The target is a small CsbD-like domain-containing protein from Actinomycetes, and the sequence used here may be one domain of it: MSTDDKFENSAEKLGGQAKEGLGKLTGDKEVEAEGKVQQAGAEVKQKIEDAKDTARGALRGLQREGED

The site is a long, mostly helical surface on which hydrophobic residues are bordered by charged ones. It faces both helices of a 93-residue minibinder, whose starting sequence is: GHDDDDDDDDDDDLRELIRKAKIILRIIKNDLISLFKRIIRRKIKRSGKSGESKEFKKKIKKLRKKFRIFLRKVEKIFRQQLKKILEEEAKHD

A model of the two together, with the target as the first chain:
Amino acid sequence: MSTDDKFENSAEKLGGQAKEGLGKLTGDKEVEAEGKVQQAGAEVKQKIEDAKDTARGALRGLQREGED
Amino acid sequence: GHDDDDDDDDDDDLRELIRKAKIILRIIKNDLISLFKRIIRRKIKRSGKSGESKEFKKKIKKLRKKFRIFLRKVEKIFRQQLKKILEEEAKHD
Repeated sequence: MSTDDKFENSAEKLGGQAKEGLGKLTGDKEVEAEGKVQQAGAEVKQKIEDAKDTARGALRGLQREGED
Repeated sequence: GHDDDDDDDDDDDLRELIRKAKIILRIIKNDLISLFKRIIRRKIKRSGKSGESKEFKKKIKKLRKKFRIFLRKVEKIFRQQLKKILEEEAKHD
């Protein structure tokens, strides 16, 4: 995961957390839900990147020999 | 020799990351401001004639003050996360 990708994912997660917080601060359930959805999307992206990092470690040797 | 090109690349990468971070923070803040304005319009619409009361206007002013404080917290957290990422790239304690 590149530094750009890591930062952008963190920023998306923070944006979602902030939207959720704003919804709770104001009592607006629609905005709260929007924040939760964005946060969940960023967390899914994070889990995919973590799985890629694990797979990349395993695939390093295979990729050199597998040609693709 | 020319083997020091990586030092120049590191400086450019860092400057680009900081520039991108400033843009993203501005987008996040603008989104939050837009959402807050939508919330306030919704509260006023729901209030009907009660939205003209002194007490209601006072509640809205308090909420705007809380929102300003909330925005500063979000900015502070964002900058702390950026600093942490930069420290992990450059140095480990």

At one end of the site, target Phe7 lies among binder Leu17, Ala21, Ile24, Phe78, Leu82 and Ile85. Target Leu14, Ala18 and Lys19 occupy the middle, and Leu22, Leu25 and Thr26 form the other end, near the acidic Asp28 and Glu34. All structures and outcomes here are computed predictions, and none has been tested experimentally.

The first step changes binder isoleucine 28 to tryptophan on the first helix and leucine 63 to threonine on the second. Ile28 only grazes target Ala11, while Leu63 rests against target Leu25 and Thr26. Predicted affinity decreases, and the starting sequence remains the working design. Trp28 reaches target Ala11, Glu12, Gly15 and Gln38, but Thr63 hardly meets its partners, and binder Phe70 loses target Leu25. Poorer hydrophobic cover there may be the cost, though either substitution could be responsible.

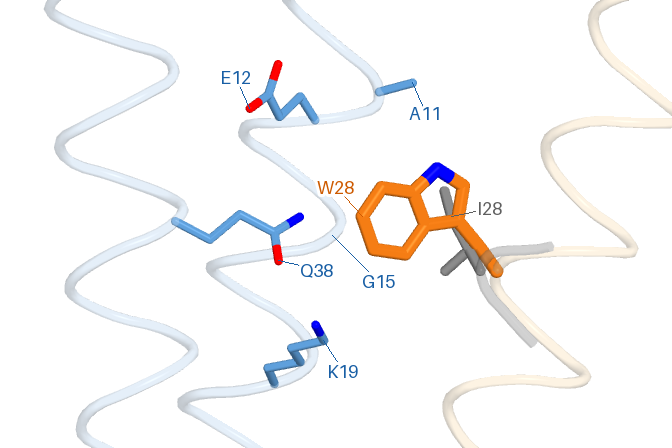
Isoleucine 28 to tryptophan, with the old side chain gray, the new one orange, and target Ala11, Glu12, Gly15, Lys19 and Gln38 blue. Each close-up shows one of several predicted models, with close polar atoms joined by dashes; the text follows the consensus of the predictions, so the two can differ.

Next come leucine 17 to histidine and leucine 63 to valine. Leu17 touches target Phe7, at the opposite end of the site from Leu63. The pair lowers predicted affinity and is dropped. His17 keeps Phe7, adds target Thr3 and hydrogen bonds to Asp4, while Val63 just brushes target Thr26 and binder Phe70 again loses Leu25. The repetition suggests that shorter side chains cannot span the gap at position 63, although that position is never changed alone.

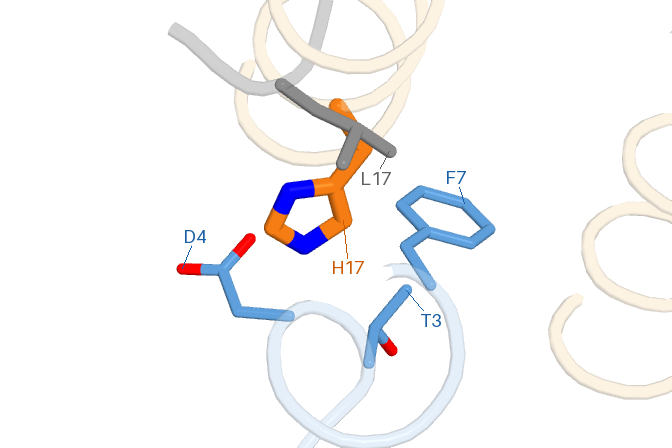
Leucine 17 to histidine, beside target Thr3, Asp4 and Phe7.

The third step pairs leucine 32 to tyrosine with lysine 66 to isoleucine. Leu32 sits mid-interface against target Ala18 and Lys19, and Lys66 lies along target Leu25. Predicted affinity decreases sharply, so neither is kept. The complex can no longer be modelled reliably, leaving no contacts to interpret. A tyrosine ring may be too large for this central position, but its effect cannot be separated from that of Ile66.

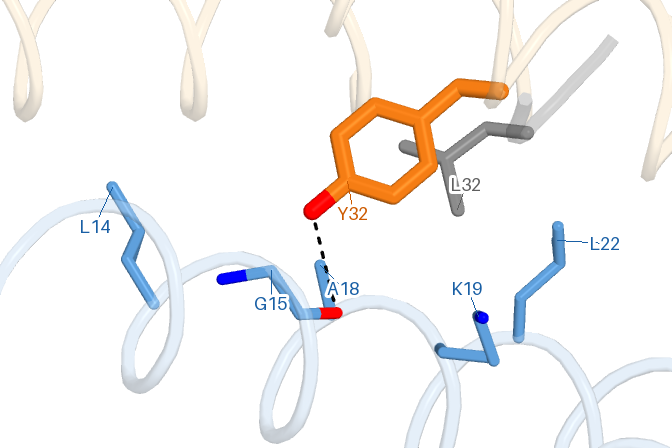
Leucine 32 to tyrosine, with target Leu14, Gly15, Ala18, Lys19 and Leu22.

On the second helix, phenylalanine 78 to arginine replaces a ring that contacts target Phe7 and Leu14. The result is a decrease in predicted affinity, and Phe78 stays. Arg78 hydrogen bonds to target Ser10 and the Phe7 backbone, and touches Ala11 and Leu14. Those bonds probably do not repay losing aromatic packing and placing a charge among hydrophobic residues.

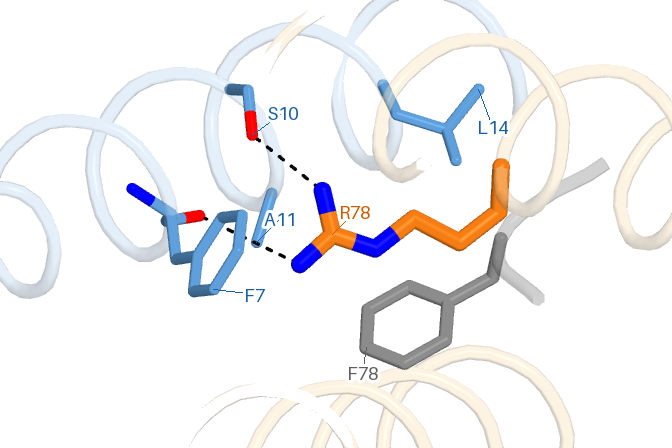
Phenylalanine 78 to arginine, facing target Phe7, Ser10, Ala11 and Leu14.

Isoleucine 39 to methionine alters a first-helix residue nestled among target Leu22, Thr26, Asp28 and Val31. A large decrease in predicted affinity follows, and the substitution is discarded. No dependable binding arrangement emerges. The compact, branched isoleucine may steady this design better than a flexible methionine, but there are no contacts to confirm it.

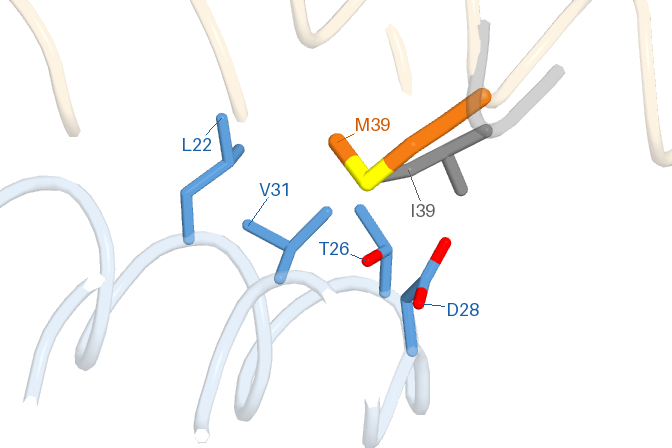
Isoleucine 39 to methionine, among target Leu22, Thr26, Asp28 and Val31.

The sixth step makes two substitutions in the loop between the binder's helices, serine 50 to lysine and glycine 51 to alanine. Neither original residue has a lasting contact with the target. Predicted affinity is essentially unchanged, and the working design keeps its loop. The new residues also stay off the target, which likely explains the indifference.

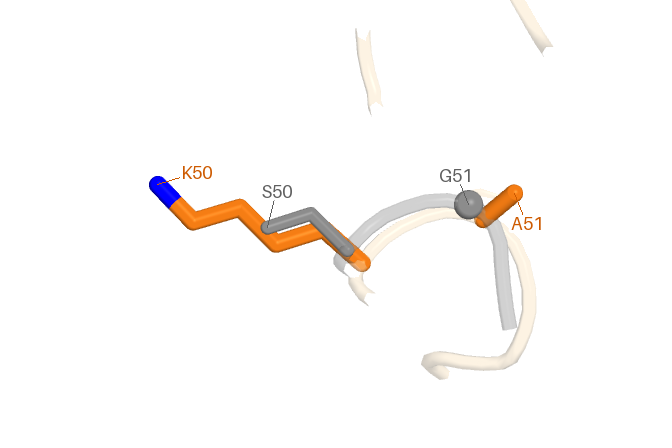
Serine 50 to lysine and glycine 51 to alanine, with no target residue near enough to draw.

Lysine 83 to alanine trims a second-helix side chain that has no regular partner on the target. Predicted affinity holds level, and the lysine is retained. Ala83 finds no partner either, so this charge appears to contribute little to the interface.

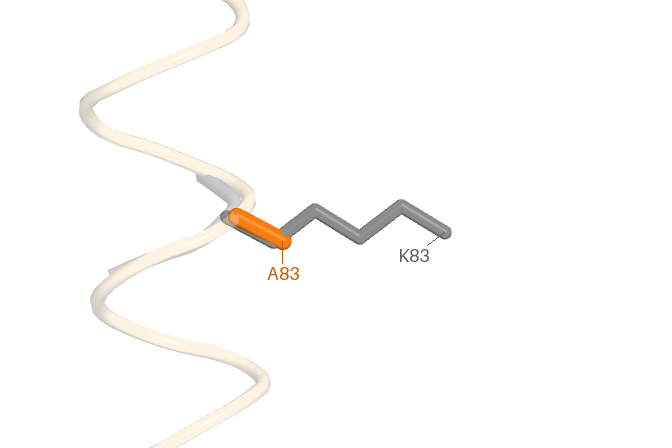
Lysine 83 to alanine, too far from the target for any of its residues to appear.

The eighth step combines lysine 20 to leucine with phenylalanine 36 to tyrosine, both on the first helix. Lys20 forms salt bridges with target Asp4 and Glu8, and Phe36 covers target Leu22 and Thr26. Together they decrease predicted affinity and are set aside. Leu20 makes only a glancing contact with Glu8, while Tyr36 holds Leu22 but loses Thr26. The missing salt bridges are a plausible cause, since leucine cannot complement acidic side chains.

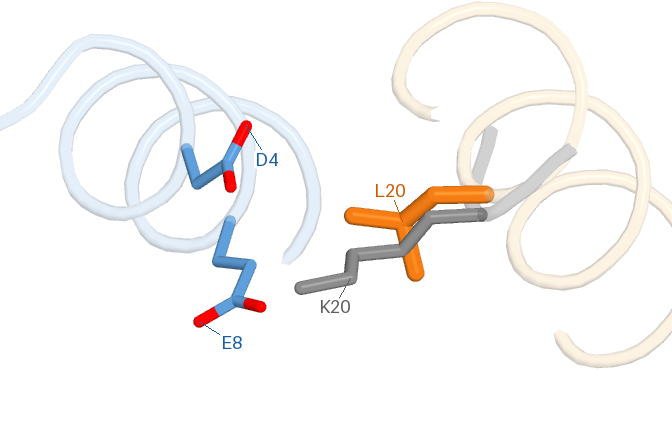
Lysine 20 to leucine, opposite target Asp4 and Glu8.

Phenylalanine 36 to tyrosine is then made alone, adding a hydroxyl to the ring over target Leu22 and Thr26. Predicted affinity stays about the same, and Phe36 remains in the working design. Tyr36 again touches only Leu22. Because that is tolerated, the previous decrease most likely comes from replacing Lys20.

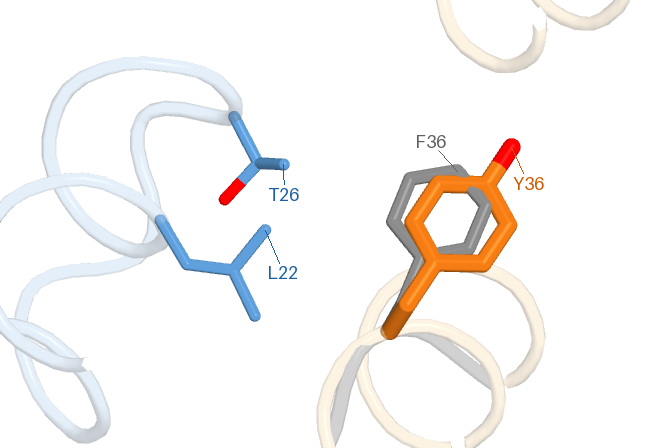
Phenylalanine 36 to tyrosine, next to target Leu22 and Thr26.

Isoleucine 28 to leucine moves the branch point of the side chain that skims target Ala11. There is no appreciable change in predicted affinity, and the substitution is not adopted. Leu28 has only faint contact with target Leu14 and Gly15, so neither isomer seems to engage the target closely.

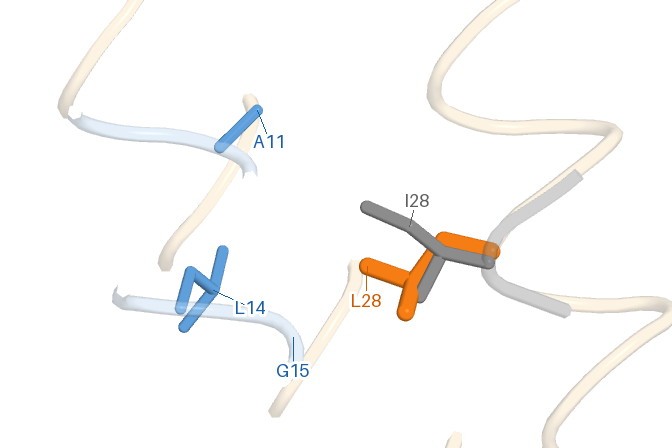
Isoleucine 28 to leucine, near target Ala11, Leu14 and Gly15.

The eleventh step changes glutamine 81 to leucine and isoleucine 85 to tyrosine, a turn apart on the second helix. Gln81 lightly touches target Ser10 and Leu14, and Ile85 contacts target Phe7. Predicted affinity increases, and both substitutions enter the working design. Leu81 settles against Phe7 and Ser10. Tyr85 stretches across target Thr3, Lys6, Phe7 and Ser10 and hydrogen bonds to Ser10, while binder Leu17 gains target Asp4. The pair probably encloses Phe7 more fully, with tyrosine suiting the polar rim because it offers both a ring and a hydroxyl. How the gain divides between them is unknown.

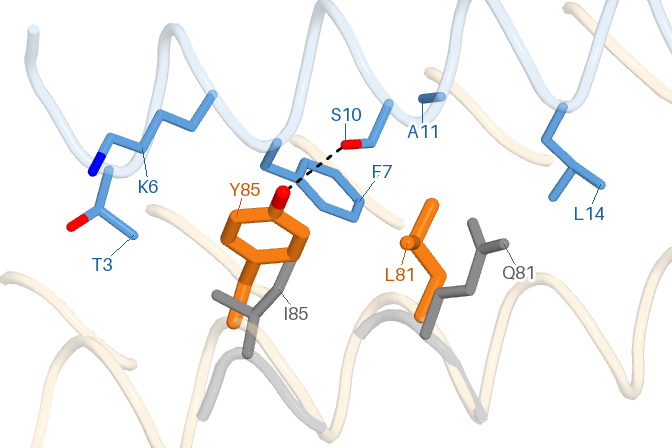
Glutamine 81 to leucine and isoleucine 85 to tyrosine, with target Thr3, Lys6, Phe7, Ser10, Ala11 and Leu14.

On this background, phenylalanine 36 to leucine accompanies isoleucine 39 to methionine. Both original residues contact target Leu22 and Thr26, and Ile39 also meets Asp28 and Val31. Predicted affinity decreases, so the pair is rejected. Leu36 scarcely reaches the target, and packing is lost between binder Lys43 and target Thr26 and between binder Glu89 and target Thr3. Met39 keeps the isoleucine's contacts, so methionine can fit here, and its earlier, larger effect remains unexplained. Removing the ring at position 36 may contribute, but so may the methionine.

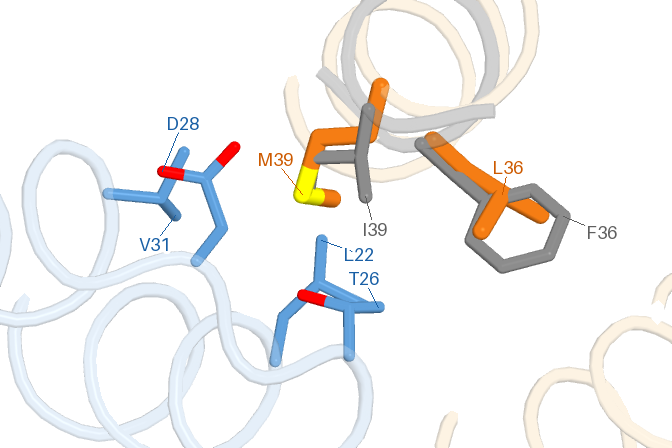
Phenylalanine 36 to leucine and isoleucine 39 to methionine, alongside target Leu22, Thr26, Asp28 and Val31.

Leucine 35 to arginine puts a positive charge on the first helix, where the leucine touches target Lys19 and Val31. This increases predicted affinity, and Arg35 is carried forward. It still lies against Lys19, despite their like charges, and forms a salt bridge with target Glu34, while binder Asp31 now pairs with Lys19. Binder Ile39 loses Val31, and binder Arg42 loses its salt bridge to target Glu30. The new charge pairs apparently outweigh these losses, with Asp31 perhaps easing the repulsion.

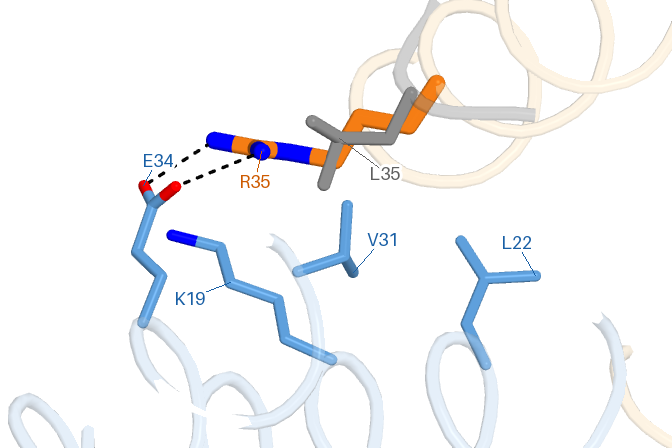
Leucine 35 to arginine, with target Lys19, Leu22, Val31 and Glu34.

Arginine 35 to tyrosine then replaces the side chain that runs along target Lys19 and pairs with Glu34. Predicted affinity goes down, and the working design keeps its arginine. Tyr35 contacts target Lys19 and Val31 and hydrogen bonds to Glu34. Binder Ile39 and Arg42 recover the contacts they had lost, while binder Leu63 leaves target Leu25. With both leucine and tyrosine behind arginine, a charged partner for Glu34 seems worth more than packing against Val31.

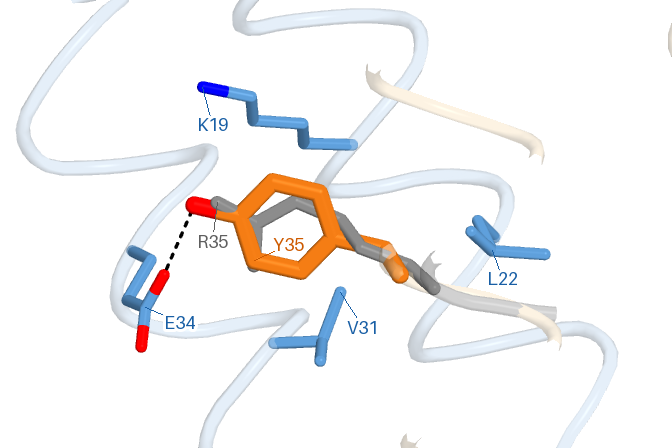
Arginine 35 to tyrosine, with target Lys19, Leu22, Val31 and Glu34.

The fifteenth step is tyrosine 85 to leucine with glutamate 89 to glutamine. Tyr85 spans target Thr3, Lys6, Phe7 and Ser10, and Glu89 hydrogen bonds to Thr3. Predicted affinity decreases, and both are reverted. Leu85 retains only Lys6 and Phe7, and Gln89 is almost out of reach of Thr3. Losing the hydrogen bonds to Ser10 and Thr3, along with some packing, probably loosens this end, though neither substitution is tested alone.

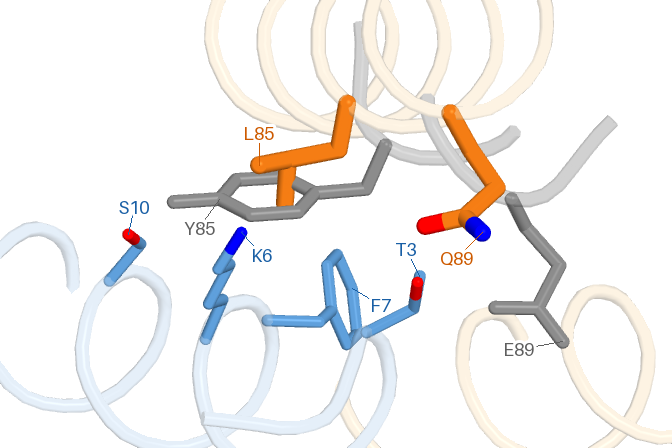
Tyrosine 85 to leucine and glutamate 89 to glutamine, beside target Thr3, Lys6, Phe7 and Ser10.

Leucine 81 to isoleucine reshapes the side chain lying against target Phe7 and Ser10. Predicted affinity is much as before, so Leu81 stays. Ile81 keeps Phe7 and trades Ser10 for target Leu14, and binder Tyr85 no longer packs against Ser10. Either hydrophobic isomer appears adequate next to Phe7.

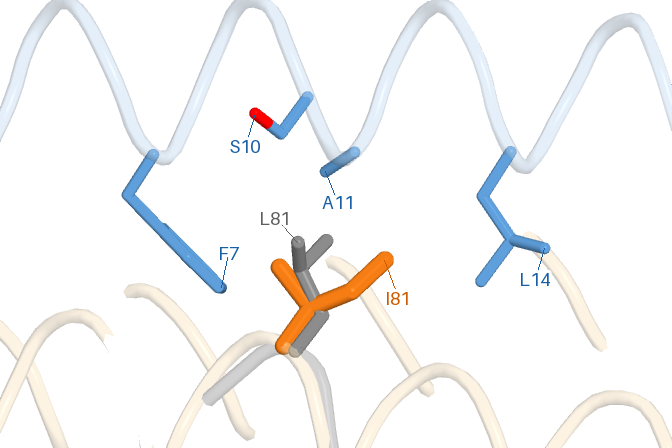
Leucine 81 to isoleucine, facing target Phe7, Ser10, Ala11 and Leu14.

Aspartate 5 to glutamate lengthens a residue in the binder's acidic N-terminal tail that has no persistent target contact. Predicted affinity shows no real change, and the aspartate is kept. Glu5 is likewise unengaged, consistent with a conservative substitution outside the interface.

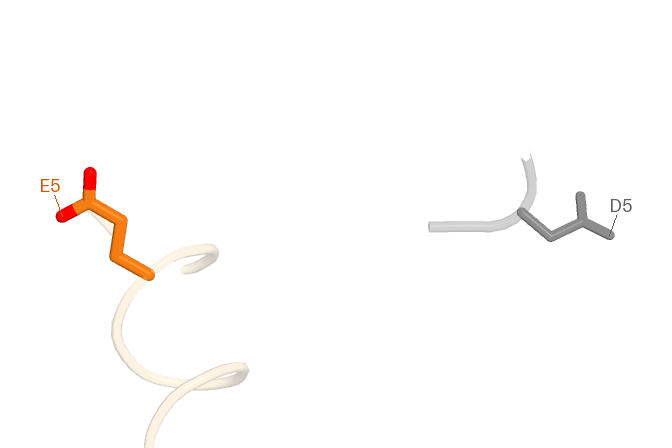
Aspartate 5 to glutamate, with the old binder overlaid on the new pose and no target residue close enough to show.

The best design overall carries leucine 35 to arginine, glutamine 81 to leucine and isoleucine 85 to tyrosine. Its predicted affinity is far above that of the start, and its interface is modelled with confidence. Its sequence is: GHDDDDDDDDDDDLRELIRKAKIILRIIKNDLISRFKRIIRRKIKRSGKSGESKEFKKKIKKLRKKFRIFLRKVEKIFRQLLKKYLEEEAKHD

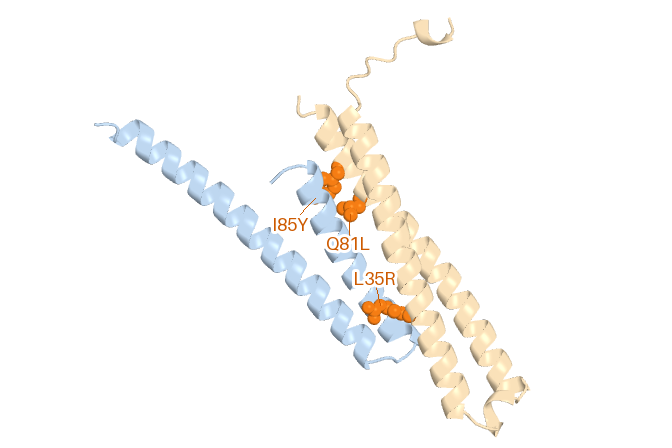
The whole final complex, with the target pale blue, the binder pale orange and the side chains that differ from the start as orange spheres.

Against this target, the predictions favor a continuous hydrophobic face edged with matched polar groups. Around target Phe7, they favor nonpolar binder residues at positions 17, 21, 24 and 82, phenylalanine at 78, and leucine or isoleucine at 81, with Tyr85 and Glu89 hydrogen bonding to target Ser10 and Thr3. From target Ala18 to Thr26, the modelled packing rests on binder Leu32, an aromatic ring at 36, Ile39 and Leu63, supported by Lys43, Lys66 and the untested Phe67, Phe70 and Val74. Along the edges, they favor positive side chains facing target acids: Lys20 for Asp4 and Glu8, and Arg35 for Glu34, with binder Asp31 answering target Lys19.

The predictions disfavor arginine at 78, methionine at 39, and uncharged replacements for Lys20 or Arg35. On the weaker evidence of paired substitutions, they also disfavor smaller side chains at 36, 63 and 85, and tyrosine at 32 combined with isoleucine at 66. The substitutions tried in the tail, in the connecting loop and at position 83 make little predicted difference.